The target was an IS116/IS110/IS902 family transposase from Actinomycetes.

Target sequence: MQLQDNHQQLRTLANHAAPGLQELPGIGPVAAAIIVCAYSQAGRIRSEAAFAALGGVAPIPASSGNTTRHRLSRAGDRQLNRAFDIIVRTRMISDPTTRTYVARRTAEGMTTRETRRCLKRYVCRSVFRHLQAAA

Starting binder sequence: QNARIRFLIRFLLFLNSIDKLPNTPESKKFKSELKSALKKFSKDPSKSLEVFLAELDDIIKKNGKAFPEIFKAFKQFFEDVLEDFKKQ

Computed backbone of the complex, before any changes:
Amino acid sequence: MQLQDNHQQLRTLANHAAPGLQELPGIGPVAAAIIVCAYSQAGRIRSEAAFAALGGVAPIPASSGNTTRHRLSRAGDRQLNRAFDIIVRTRMISDPTTRTYVARRTAEGMTTRETRRCLKRYVCRSVFRHLQAAA
Amino acid sequence: QNARIRFLIRFLLFLNSIDKLPNTPESKKFKSELKSALKKFSKDPSKSLEVFLAELDDIIKKNGKAFPEIFKAFKQFFEDVLEDFKKQ
């Protein structure tokens, strides 16, 4: 008697809840499950901007002497933010379109940090549009 | 409605979080009990979410004192499930 592993069960259920999401580059079963739960838990997400805010990828206003302590005390879905980070890292390694984008931005003088932030926003928009279209 | 599927996803994320904990004979047995309960629930569409949640709570109460990180993870899971039900 063989038990199905946790990742395979997550893959099946996440695909049922959000068909095709795991076909997007860098989105595995755990990331997809986190995305599905965050999208449903935050009530009815009505905009890309609301989803970006939930995932912590919206622009942060400039402030003097600011520390990360202030941002860590705010509401948000830290698991969704981590999921976006993992997806971006995977795409930077294995996705040709992402690698081309990174090379271009590097040649333009953009820092690695800013390039990853741009990629996170792109991933968030892509995921939101997928979830909205699947509805 | 996909309330049952969202519940199962949250439970599997909970199982994923505790799979990262060190495997001792006691923790391995405990994880096996939780996975077995899930398998039985998945095979029985007549079992309600409320009955299954009560069974999970019983398993956690029997073992939770020995595994405070698992108890904390279960509390977070339980709160997330209750929040989902409020949005019904």

All structures were computed rather than measured, so every effect on binding is a prediction.

The first design swapped L to S at binder position 12 and N to D at position 16. Its predicted interface was far worse than that of the starting binder, which remained the template. On the binder's first helix, L12 had rested against target N6, Q9 and L10, with a backbone hydrogen bond to N6, while N16 had only grazed the target. The variant could not be placed reliably. Lost hydrophobic packing was a plausible cause, though the new charge may have contributed.

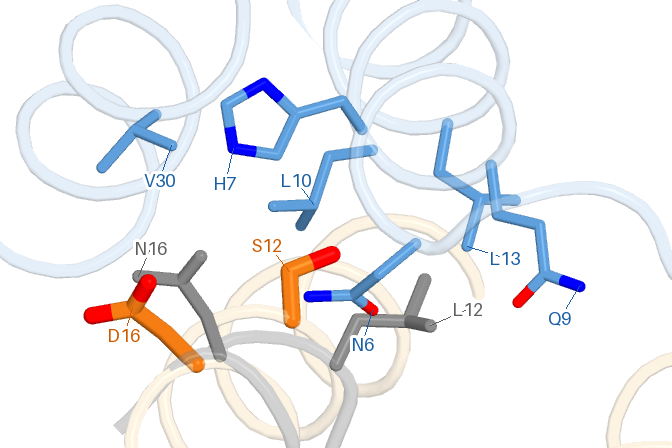
L to S at 12 and N to D at 16, overlaid on the template's pose, with old side chains gray, new ones orange, and target residues including N6, Q9 and L10 blue. Here and below, any dashes link polar atoms that lie close in one sampled model; a bond that most other predictions lack is treated as absent in the text.

The next design swapped I to L at position 9 and K to N at position 87. Predicted affinity went up, making this the template. Leucine kept isoleucine's contacts with target L13 and C37 and reached A14 and V36 in place of A33. On the binder's fourth helix, N87 gave up lysine's hydrogen bond to the target Q41 backbone. A better hydrophobic fit at 9 seemed the likelier explanation, but neither swap was tested alone.

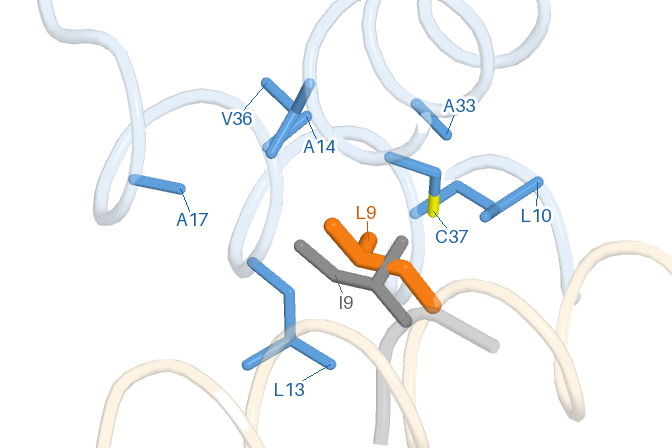
I to L at 9, beside target L13, A14, V36 and C37.

D to L at position 19 was examined with D to Q at position 57. Modelled binding was enhanced, and both swaps were kept. Binder D19 had only brushed target N6, whereas leucine settled against L3 and N6, plausibly extending the first helix's nonpolar face. Position 57, on the third helix, made no lasting contact in either form.

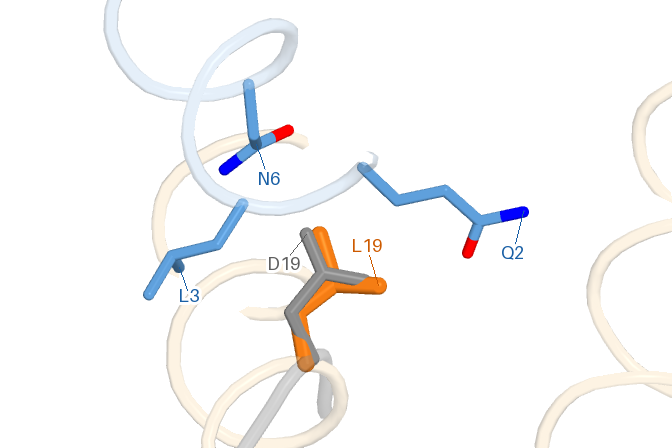
D to L at 19, with target Q2, L3 and N6.

Once K to Q at position 72 and Q to D at position 76 were made, the predicted interaction stayed about level with the template's, and neither swap was adopted. On the binder's fourth helix, D76 replaced a glancing contact with target Q79 by packing against A75 and forming a salt bridge with R78. Binder Q72 just reached target R78. The contacts did not explain why the salt bridge brought no net gain.

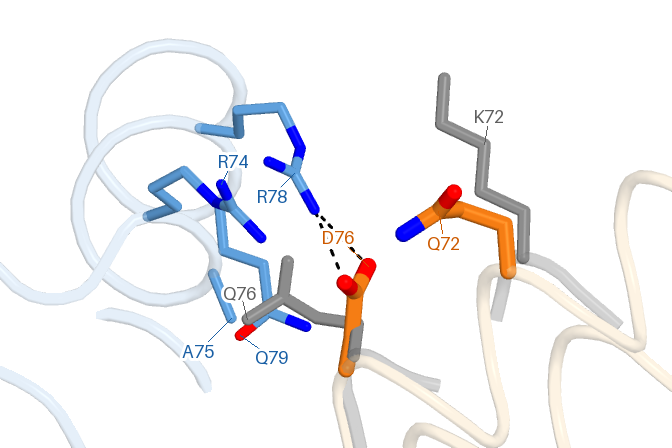
Q to D at 76 and K to Q at 72, near target A75, R78 and Q79.

With L to F at position 9 and L to E at position 13 in place, predicted binding was far weaker than the template's, and both were dropped. Binder L13 had nestled among target L10, V30, A33 and I34, beside the patch covered by binder L9. No dependable pose emerged. Burying a carboxylate among these nonpolar residues was probably costly, although phenylalanine could have shared the blame.

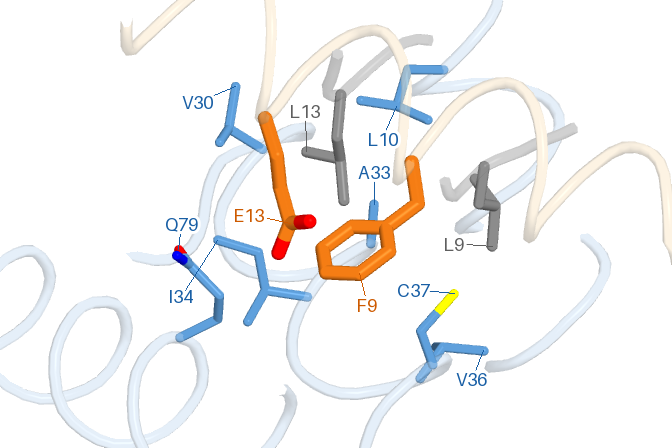
L to F at 9 and L to E at 13, with target L10, V30, A33, I34 and C37.

Another design paired L to F at position 9 with E to V at position 79. Computed affinity declined, so the template stood. The ring kept most of leucine's partners, exchanging target L10 for A17, but binder R6 lost its packing against target C37. Position 79 had no stable contact either way. Phenylalanine may have been too bulky, yet this milder loss suggested that glutamate at 13 had driven much of the previous one.

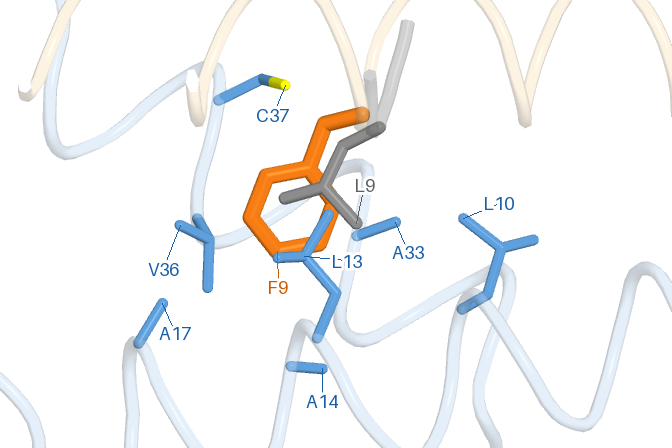
L to F at 9, among target L13, A14, A17, V36 and C37.

For R to D at position 10 with Q to E at position 76, the modelled interface was likely worse than the template's, and the pair was discarded. Binder R10 had lain against target C37, which the shorter aspartate scarcely reached, and E76 found no steady partner. Binder R6 also lost its hydrogen bond to target S40, while binder N16 gained one to target N6. Looser contact around target C37 and S40 may have outweighed that gain.

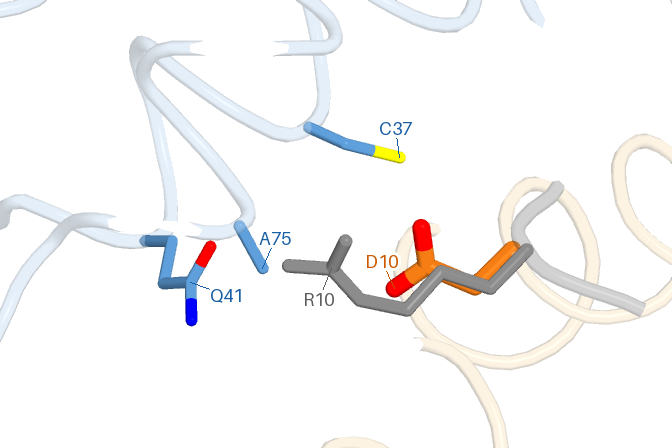
R to D at 10, near target C37, Q41 and A75.

The next design swapped L to I at position 12 and K to L at position 35. Predicted affinity went down, leaving the template unchanged. Isoleucine still met target N6, Q9 and L10 but lacked the backbone hydrogen bond to N6. On the binder's second helix, L35 leaned on target Q2. Binder R6 lost its hold on target C37 and S40, although binder R10 and N16 gained hydrogen bonds. The beta-branched isoleucine may have shifted how the first helix sat.

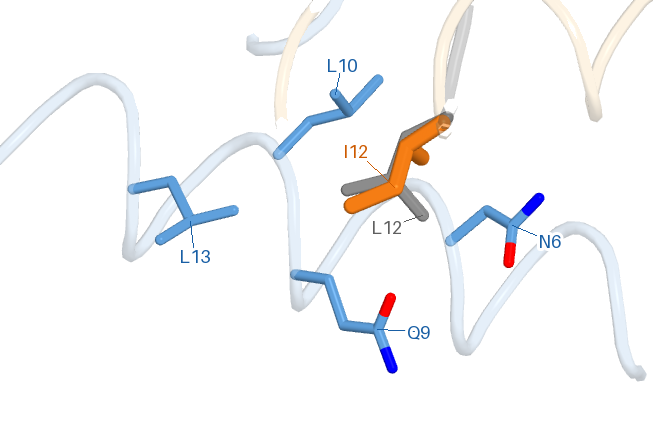
L to I at 12, beside target N6, Q9, L10 and L13.

S to E at position 17 was examined with K to Q at position 35. Predicted binding was enhanced, and this design became the template. Where lysine had only skimmed target Q2, glutamine formed a hydrogen bond, as suits an amide facing another polar residue. Position 17 had no persistent contact before or after, though an indirect benefit, such as a steadier helix, remained possible.

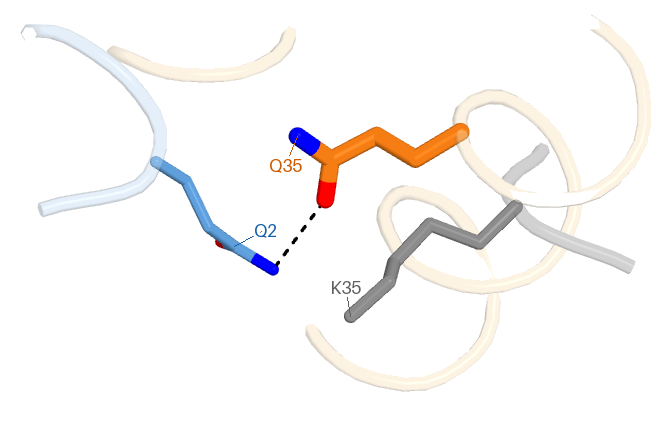
K to Q at 35, with target Q2.

Once R to H at position 10 and L to Y at position 19 were made, the modelled interaction was undermined, and neither was retained. Histidine still met target C37, and tyrosine still met Q2, L3 and N6. However, binder R6 traded its hydrogen bond to target S40 for simple packing and left C37, while binder L9 lost target A33. Either ring might have nudged the helix out of its earlier fit.

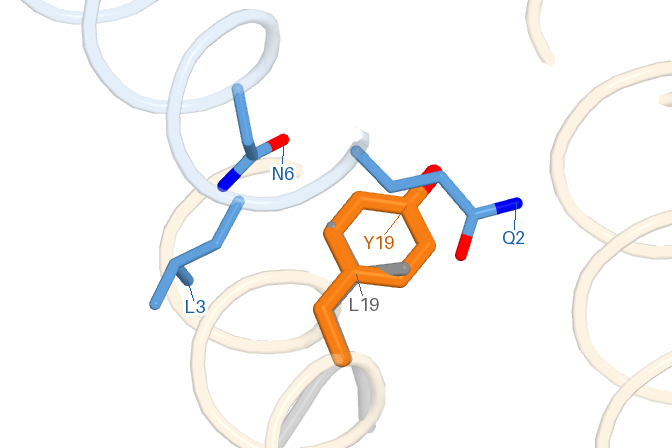
L to Y at 19, beside target Q2, L3 and N6.

With L to Q at position 15 and N to W at position 16 in place, expected binding was weaker, and the template stayed. Binder Q15 hydrogen-bonded to target N6 where leucine had packed. Tryptophan preserved asparagine's hydrogen bond to target H7 and also reached V30, while binder E83 gained a salt bridge with target R44. These apparently useful contacts did not account for the decline.

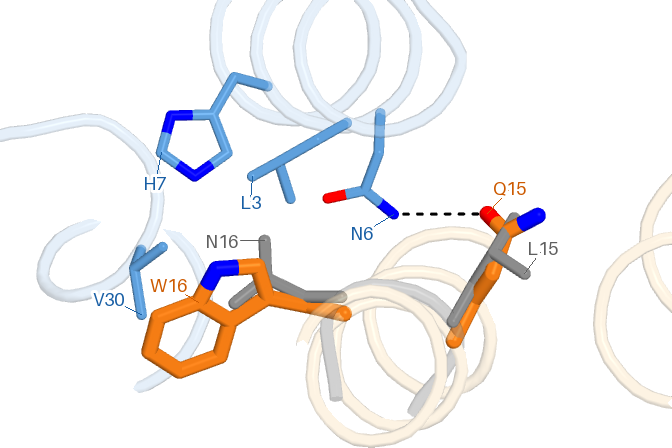
N to W at 16 and L to Q at 15, with target L3, N6, H7 and V30.

A further design combined L to P at position 13 with D to F at position 84. Computed affinity declined steeply from the template's, and both were set aside. Binder L13 had covered target L10, V30, A33 and I34, and binder D84 had hydrogen-bonded to target Q41. The variant had no trustworthy pose. Proline probably distorted the first helix, and phenylalanine's side chain could not replace that hydrogen bond.

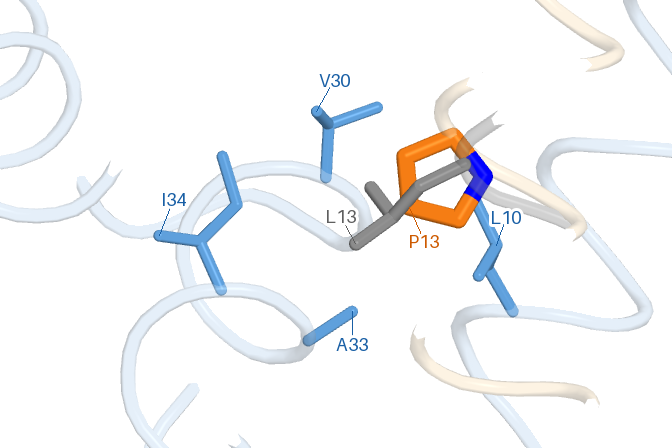
L to P at 13, with target L10, V30, A33 and I34.

For L to Q at position 9 with Q to L at position 35, the predicted interface was far worse, so the template was kept. The binder's placement became uncertain. Its L9 had sat against target L13, A14, A33, V36 and C37, a nonpolar surface that probably suited glutamine poorly. The other swap removed the amide that had bonded to target Q2, so the two costs could not be separated.

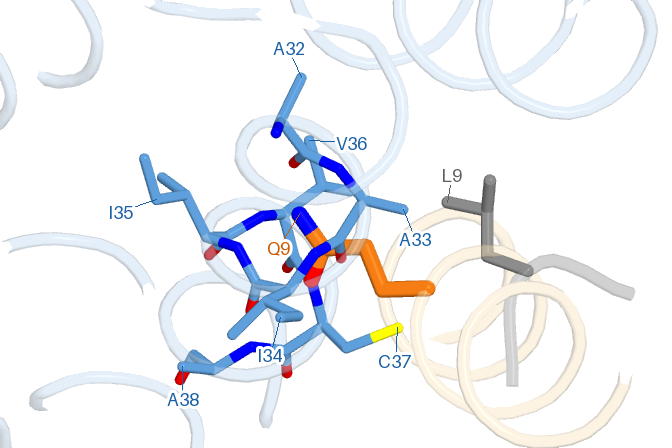
L to Q at 9, overlaid on the template's pose near target A33, V36 and C37.

The next design swapped Q to D at position 76 and D to N at position 80. Predicted affinity went up, and both entered the template. Binder D76 again lay against target A75 and paired with R78. Binder N80, unlike the aspartate it replaced, hydrogen-bonded to the target G76 backbone and to Q79. The gain came despite binder K72 approaching the like-charged target R78. Since D76 had brought no gain alongside Q72, N80 probably mattered, alone or together with D76.

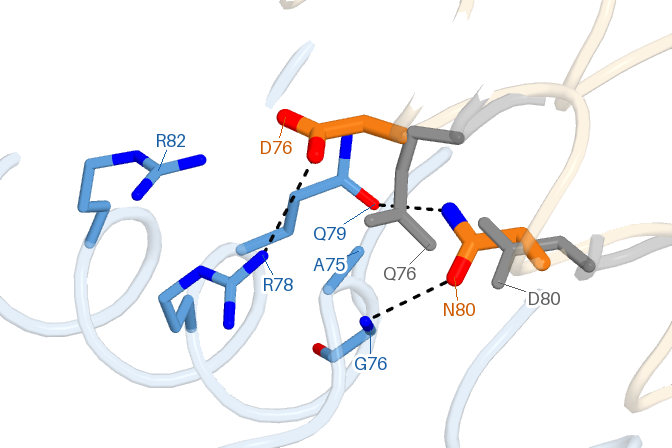
D to N at 80 and Q to D at 76, near target A75, G76, R78 and Q79.

N to S at position 16 was examined with N to E at position 87. Modelled binding was diminished, and neither was carried forward. The shorter serine lost the hydrogen bond to target H7, while glutamate packed against target Q41. Binder L15 also left target N6, and binder L19 and Q35 lost target Q2, though L19 picked up target M1. This suggested that N16 had helped seat the binder along the target's N-terminal helix.

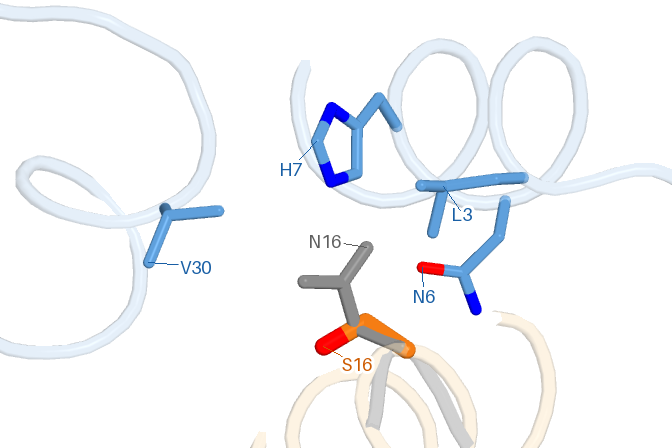
N to S at 16, with target L3, N6, H7 and V30.

Once L to I at position 15 and E to D at position 55 were made, the predicted interaction was severely undermined, and the template stood. Leucine had pressed against target N6, whereas isoleucine only brushed M1 and N6. Binder Q35 lost its hydrogen bond to target Q2, binder L19 gained target M1, and position 55 stayed without steady contact. Both new residues favor helices less than the old ones, which may have mattered, but the contacts hardly explained so large a loss.

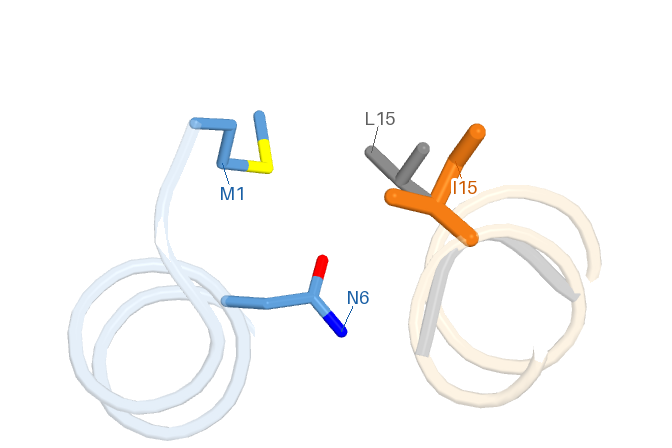
L to I at 15, beside target M1 and N6.

The best design, predicted to be far better than the start, carried I to L at 9, S to E at 17, D to L at 19, K to Q at 35, D to Q at 57, Q to D at 76, D to N at 80 and K to N at 87.

Final binder sequence: QNARIRFLLRFLLFLNEILKLPNTPESKKFKSELQSALKKFSKDPSKSLEVFLAELQDIIKKNGKAFPEIFKAFKDFFENVLEDFKNQ

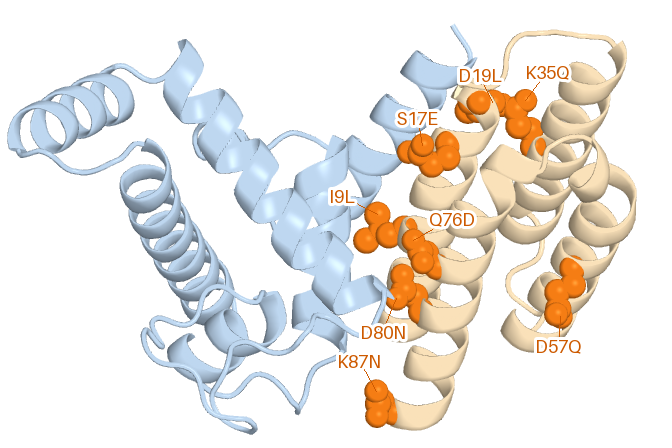
The whole final complex, with the target pale blue, the binder pale orange and the changed side chains as orange spheres.

The predictions favored a leucine-rich first helix on the binder: L9 and L13 on the nonpolar surface around target A33, L12 against target Q9 and L10, and L15 and L19 near target N6. Around that core, they favored matched polar partners, with binder R6 at target S40, N16 at target H7, Q35 at target Q2 and D84 at target Q41. Binder R10 was best left against target C37, and an acidic D76 together with an amide at 80 suited target A75 to Q79.

They disfavored designs with polar residues at binder positions 9 or 12, charge or proline at 13, isoleucine at 12 or 15, and aromatic rings at 9, 16 or 19, even where contacts were added. Because every swap came paired with another, these preferences for single positions remained inferences.